Scientist: The target is the ANTAR domain-containing protein from Terrabacter ginsenosidimutans.

Target sequence: MGHSAQRVEISGGVEEQESFDCPQQVVAVLLDEVMNLRRALEHSRDIGAAIGILMATRKVTRDGAFDLLRVVSQNSNVKLRLLALEVVEQGCIPEQDASGRKSSMP

Starting minibinder: SLSPAERRFTQAEVRWIQDILRRLPRIWRGTVRVIRQQIRVLRSGRASRRAKRQARRLIRILRFIQRQVRELRPAWQRKLASDQALLAQ

Here is the predicted structure of the unmutated complex.
């Protein structure tokens, strides 16, 4: 799953669509838009870092690391970038589906 | 070189980053327009003291947004260049 399909639906016409909005509302929308783009940058860096960690720890090629992230993301229904962040924080890929479920599921 | 799956992912990422780089100038222009509106409030002899305090508060937030845009643009440009270099292999 590529993250291009997960882009935030941000109105690009704030300054042109809402001529009657108060300036506080316009500023809030612009702030939200820019902070979403900052958050996206932080998350995009995590995918590269996760790939590097998996290459080193699982002895796989770059393509193998990417495929591992993609498969686990699909099987666990976790967005690719969030899985990558967990890999960066824990130094490994979550083992949640190795035997089916963690204890938190029943 | 990239596998077919890595190439497809990187190409999609390039398109996504290009969209982001188009959105950053739009945010900037929005901040400029609202700043101009708030400066007109500050210069008005008819605006209340409360309206002028709010205008100054909004301008501070808009300047913060502008600082974020200035920092984000080169960071996204570097990531775009990195992805494009991968595709050129």
């Amino acid at each position: 799953m590529g993250h291009s399909a997960q882009r935030v639906e941000i109105s690009g016409g704030v300054e042109e669509q809402e001529s009657f909005d108060c300036p506080q509302q316009v500023v809030a929308v612009l702030l939200d838009e820019v902070m979403n783009l900052r958050r996206a940058l932080e998350h995009s860096r995590d995918i590269g870092a996760a790939i590097g960690i998996l290459m080193a720890t699982r002895k796989v090629t770059r393509d193998g690391a990417f495929d591992l992230l993609r498969v686990v993301s699909q099987n666990s229904n976790v967005k690719l970038r969030l899985l990558a962040l967990e890999v960066v924080e824990q130094g490994c890929i979550p083992e949640q589906d190795a035997s089916g479920r963690k204890s938190s599921m029943p | 070189s990239l596998s077919p799956a890595e190439r497809r992912f990187t190409q999609a990422e390039v398109r996504w980053i290009q969209d982001i780089l188009r959105r950053l100038p739009r945010i900037w222009r929005g901040t400029v327009r609202v700043i101009r509106q708030q400066i007109r409030v500050l210069r008005s002899g008819r605006a209340s003291r409360r309206a002028k305090r709010q205008a100054r508060r909004l301008i501070r937030i808009l300047r913060f947004i502008q600082r974020q845009v200035r920092e984000l643009r080169p960071a996204w440009q570097r990531k775009l260049a990195s992805d494009q270099a991968l595709l050129a292999q």

Structures and binding effects alike are predictions from computer-modelled interfaces, not measurements.

What happens when the binder takes W to V at position 76 and K to Q at position 79?

Colleague: Predicted affinity holds steady, so the starting design remains our reference. On the binder's second helix, W76 covers target A40, L41 and S44, while K79 meets S44. Both new residues touch only L41. Binder E13 gains a hydrogen bond to target S44, which may offset the loss.

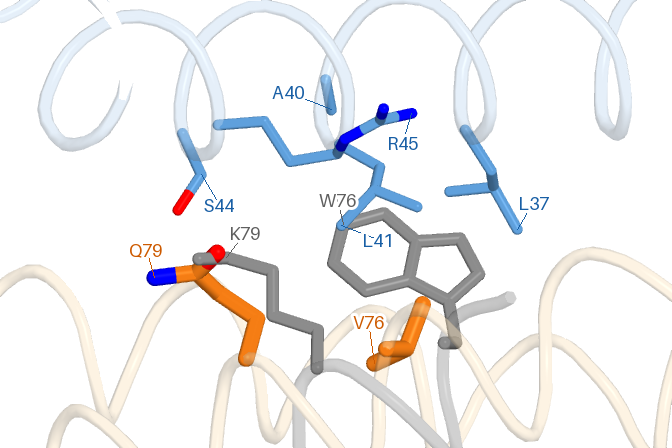
W to V at 76 and K to Q at 79 near target L41 and S44, with old side chains gray, new ones orange and target residues blue. The close-ups each come from a single predicted structure, whose polar contacts are dashed; the text goes by what most predictions agree on, which may be fewer bonds.

Scientist: And A to S at position 75 with L to F at position 86?

Colleague: The pair is predicted to be harmless. Serine, still small, keeps alanine's contact with target L41. L86 only grazes target R62, and phenylalanine finds no lasting partner. The reference stays.

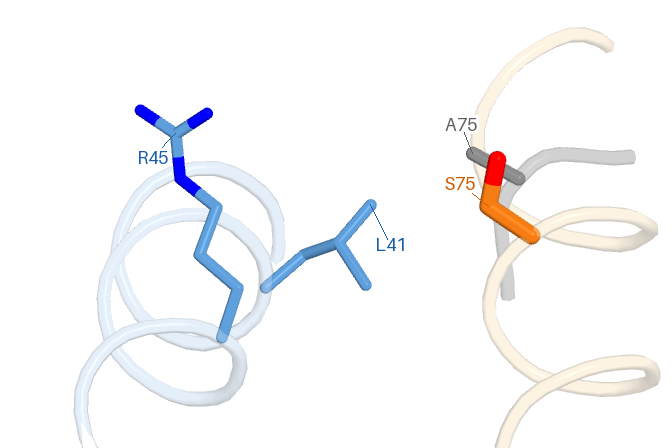
A to S at 75, beside target L41 and R45.

Scientist: What about G to A at position 30, Q to E at position 68 and S to H at position 82?

Colleague: Predicted affinity is about level, and none is kept. Alanine rests against target L30, which glycine hardly reaches. E68 turns a hydrogen bond with target R38 into a salt bridge, and H82 brushes target R62. Meanwhile, binder I27 and V34 lose hydrophobic contacts, perhaps cancelling those gains.

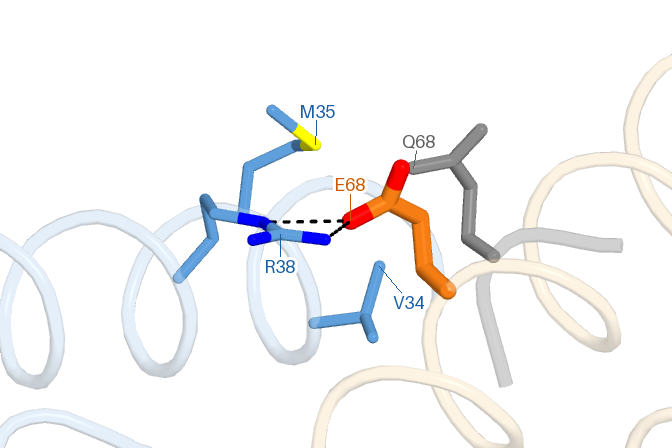
Q to E at 68, with target V34, M35 and R38.

Scientist: How does E to Y at position 6 fare with R to A at position 46?

Colleague: Predicted affinity rises, and this variant becomes the reference. E6, on the first helix, forms a salt bridge with target R62 but sits near the like-charged D63. Tyrosine keeps touching both, removes that repulsion and reaches target F66, so a neutral aromatic ring plausibly suits this patch. Loop position 46 makes no steady contact either way, though its share cannot be separated.

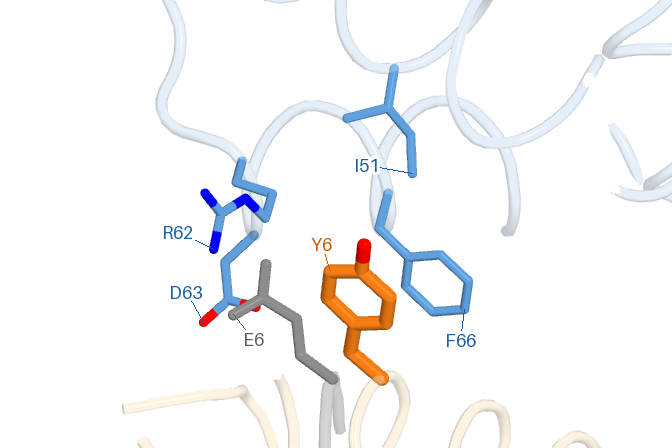
E to Y at 6, among target R62, D63 and F66.

Scientist: Suppose we add A to S at position 5, Q to R at position 38 and I to T at position 65?

Colleague: Together they are predicted to be harmless, leaving the reference in place. S5 adds a hydrogen bond to target D67, and the binder's R38 meets target P23 more fully than glutamine does. However, I65 spans target L30, L31 and V34, whereas the smaller, polar threonine retains only V34.

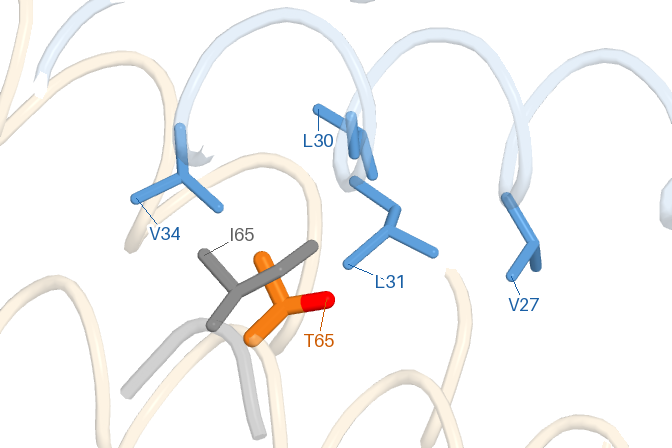
I to T at 65, facing target L30, L31 and V34.

Scientist: Then Q to R at position 68 and A to I at position 75?

Colleague: Predicted affinity falls, so both are dropped. Arginine still touches target V34 but loses glutamine's hydrogen bond to target R38, and a positive charge may be unwelcome there. Isoleucine keeps the contact with target L41, although its bulk could also contribute. Binder F64 loses target M35 too.

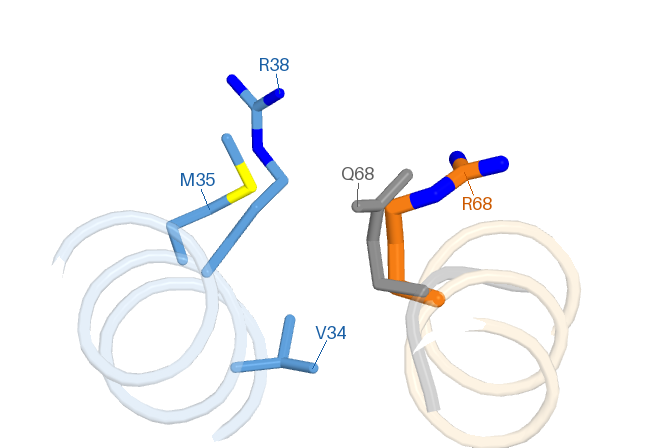
Q to R at 68, near target V34 and R38.

Scientist: What of L to M at position 2, T to S at position 31 and E to K at position 71?

Colleague: There is little change in predicted affinity, and the reference stands. Before and after, positions 2 and 31 merely skim target D63 and L30, respectively. Lysine gives up E71's salt bridge with target R38, suggesting that this bridge is dispensable.

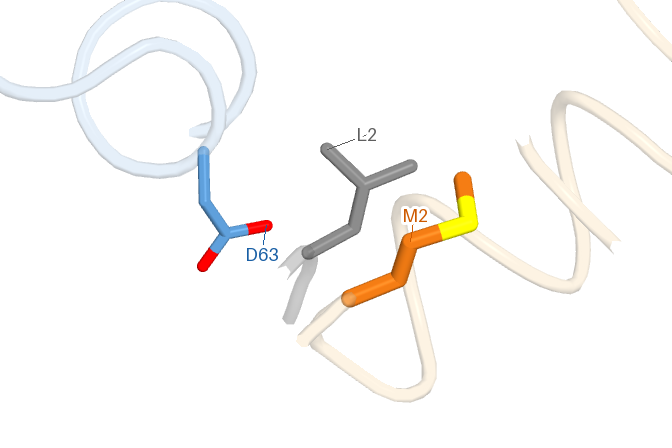
L to M at 2, beside target D63.

Scientist: And just A to S at position 5 with I to T at position 65?

Colleague: This pair is predicted to be harmless but is not adopted. Serine trades alanine's contact with target R70 for a hydrogen bond to D67, while threonine again loses target L30 and L31. A new salt bridge from binder R23 to target E33 may help compensate.

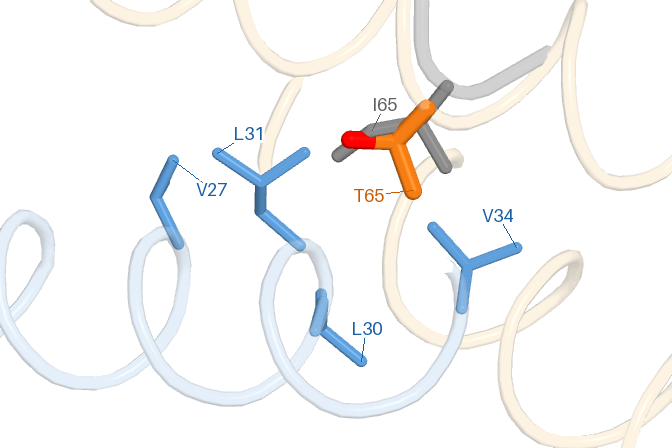
I to T at 65, with target V27, L30, L31 and V34.

Scientist: How about D to T at position 19 and Q to R at position 38?

Colleague: Predicted affinity hardly moves, so we keep the reference. Neither residue at 19 engages the target steadily. The longer arginine again lies against target P23, without evident benefit.

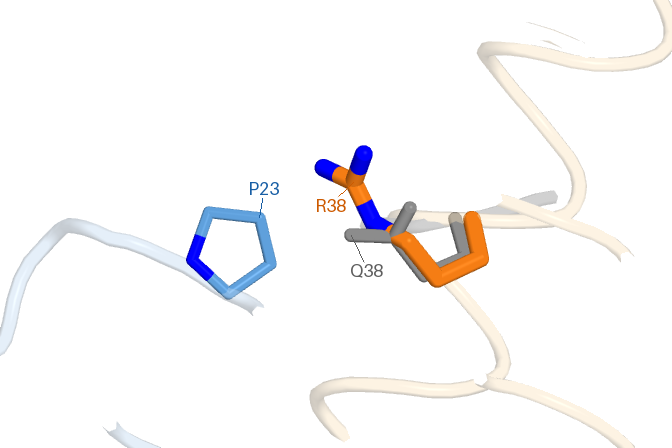
Q to R at 38, next to target P23.

Scientist: What do W to Q at position 16 and I to V at position 17 do?

Colleague: They are predicted to be helpful, and both enter the reference. W16, on the first helix, touches target A40 and R81, yet glutamine has no steady contact, nor does either residue at 17. Binder K79 gains a hydrogen bond to target S44 as W76 loses touch with it. Removing a bulky ring might let the helices settle differently, but the contacts don't clearly explain the gain.

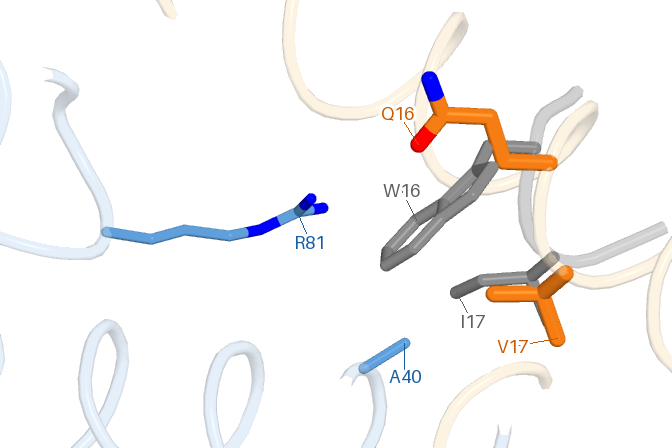
W to Q at 16 and I to V at 17, with target A40 and R81.

Scientist: And F to R at position 64 with I to L at position 65?

Colleague: Predicted affinity is essentially unchanged, and neither is retained. Leucine preserves isoleucine's hydrophobic contacts with target L30, L31 and V34. Arginine abandons phenylalanine's contacts with target L31 and M35, though binder I61 shifts onto L31 and may partly cover for it.

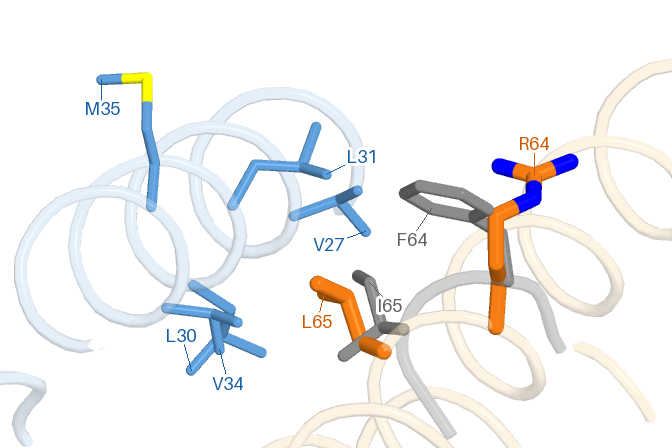
F to R at 64 and I to L at 65, by target L31, V34 and M35.

Scientist: What follows from Y to E at position 6 and F to L at position 9?

Colleague: Predicted affinity falls sharply, and the reference is unchanged. Glutamate loses tyrosine's contacts with target R62 and F66 and puts negative charge back beside D63. Leucine keeps target F66 but, unlike phenylalanine, misses L80. Binder S3 also loses its backbone hydrogen bond to target D63. The two rings probably anchor this end together, though the variant cannot divide the blame.

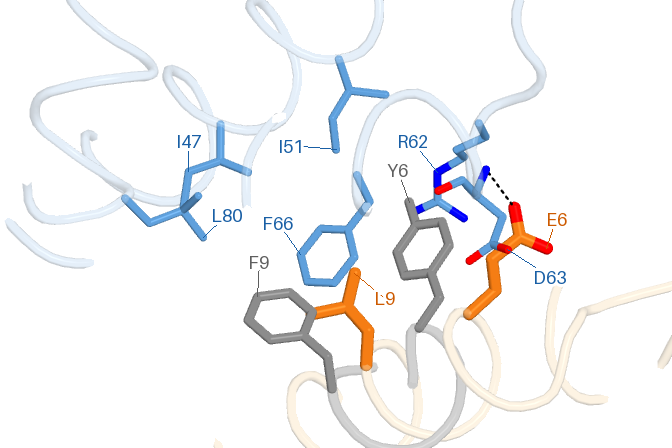
Y to E at 6 and F to L at 9, around target R62, D63, F66 and L80.

Scientist: What about R to A at position 50 and Q to N at position 54?

Colleague: These replacements are predicted to be harmless and are left out. Position 50 has no stable partner in either form. The shorter asparagine scarcely reaches target Q24, which glutamine touches, so that contact seems minor.

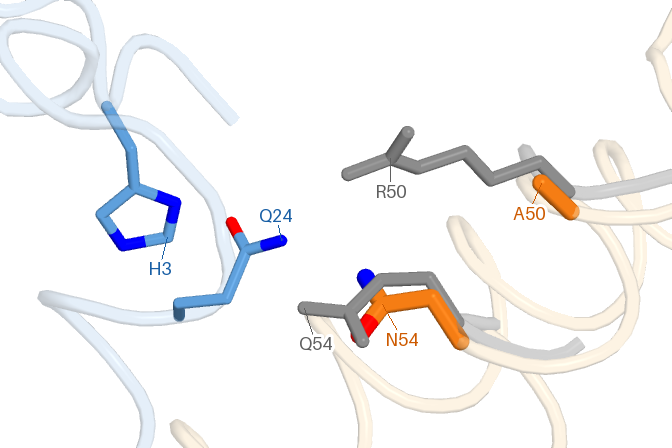
R to A at 50 and Q to N at 54, with target H3 and Q24.

Scientist: And A to V at position 51 with R to Q at position 78?

Colleague: The reference stays, as predicted affinity is much the same. Position 51 remains off the interface. Glutamine removes the like-charge pairing of R78 with target R45, but any repulsion there appears weak.

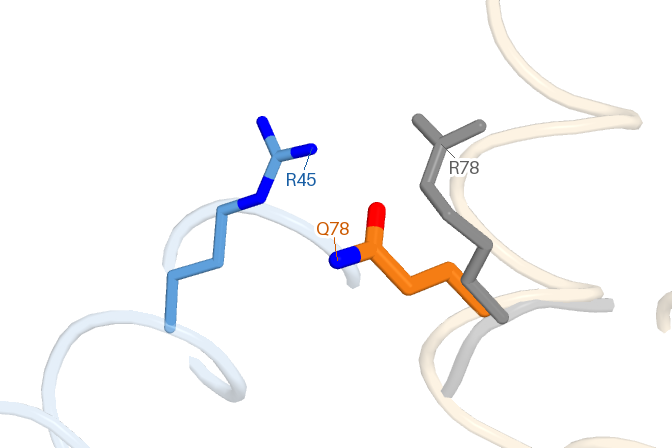
R to Q at 78, near target R45.

Scientist: How do A to S at position 5, T to L at position 10 and R to F at position 33 fare?

Colleague: Predicted affinity rises, making this the reference. On the first helix, R33 only grazes target E18, whereas phenylalanine lies against I10, S11 and G12 in a target loop, plausibly burying nonpolar surface. S5 hydrogen-bonds to target R70, which alanine just brushes, and position 10 makes no steady contact. Elsewhere, binder S3 and E13 gain hydrogen bonds to target D67 and S44, and F9 reaches target I47. Serine at 5 also appears in variants that bring no gain, so F33 is an appealing explanation, but it is never tested alone.

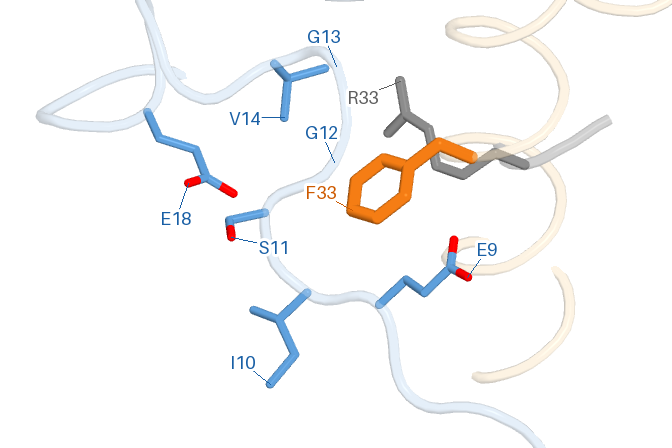
R to F at 33, alongside target I10, S11, G12 and E18.

Scientist: And E to Q at position 13 with K to T at position 79?

Colleague: The combination is predicted to be harmless and is not carried forward. Both original residues hydrogen-bond to target S44, and their replacements only graze it, so those bonds look optional.

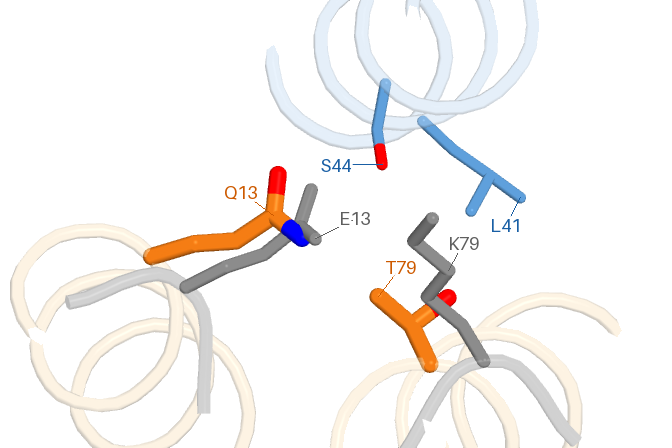
E to Q at 13 and K to T at 79, near target L41 and S44.

Scientist: Which design is best overall?

Colleague: The current reference, with predicted affinity far above the start. It carries S5, Y6, L10, Q16, V17, F33 and A46.

Its sequence is: SLSPSYRRFLQAEVRQVQDILRRLPRIWRGTVFVIRQQIRVLRSGAASRRAKRQARRLIRILRFIQRQVRELRPAWQRKLASDQALLAQ

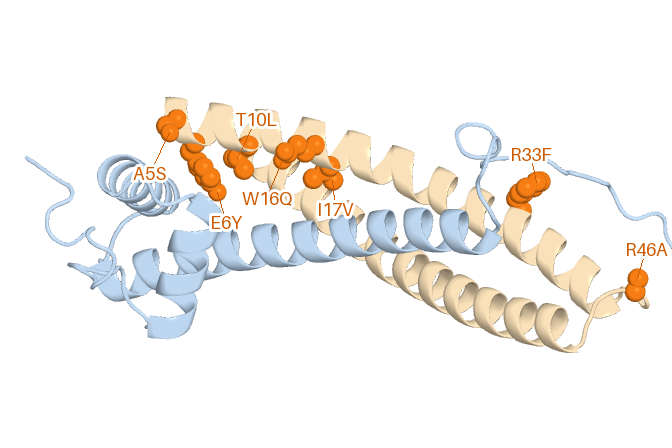
The final complex, with the target pale blue, the binder pale orange and changed side chains as orange spheres.

Scientist: So what does this target want from a binder?

Colleague: The predictions favor aromatic rings at binder positions 6 and 9, against target R62, D63, F66, I47 and L80, and probably another at 33 for the I10 to G12 loop. Hydrophobic residues at binder 20, 24, 27, 58, 61, 62, 65, 72 and 76 cover the target helix from P23 to L41, although 65 and 76 tolerate smaller side chains. Glutamine or glutamate suits 68, facing target R38, and small residues suit 75. Position 16 needs no tryptophan, and the polar contacts from 13, 54, 71 and 79 seem negotiable. The combinations to avoid are glutamate at 6 with leucine at 9, and arginine at 68 with isoleucine at 75.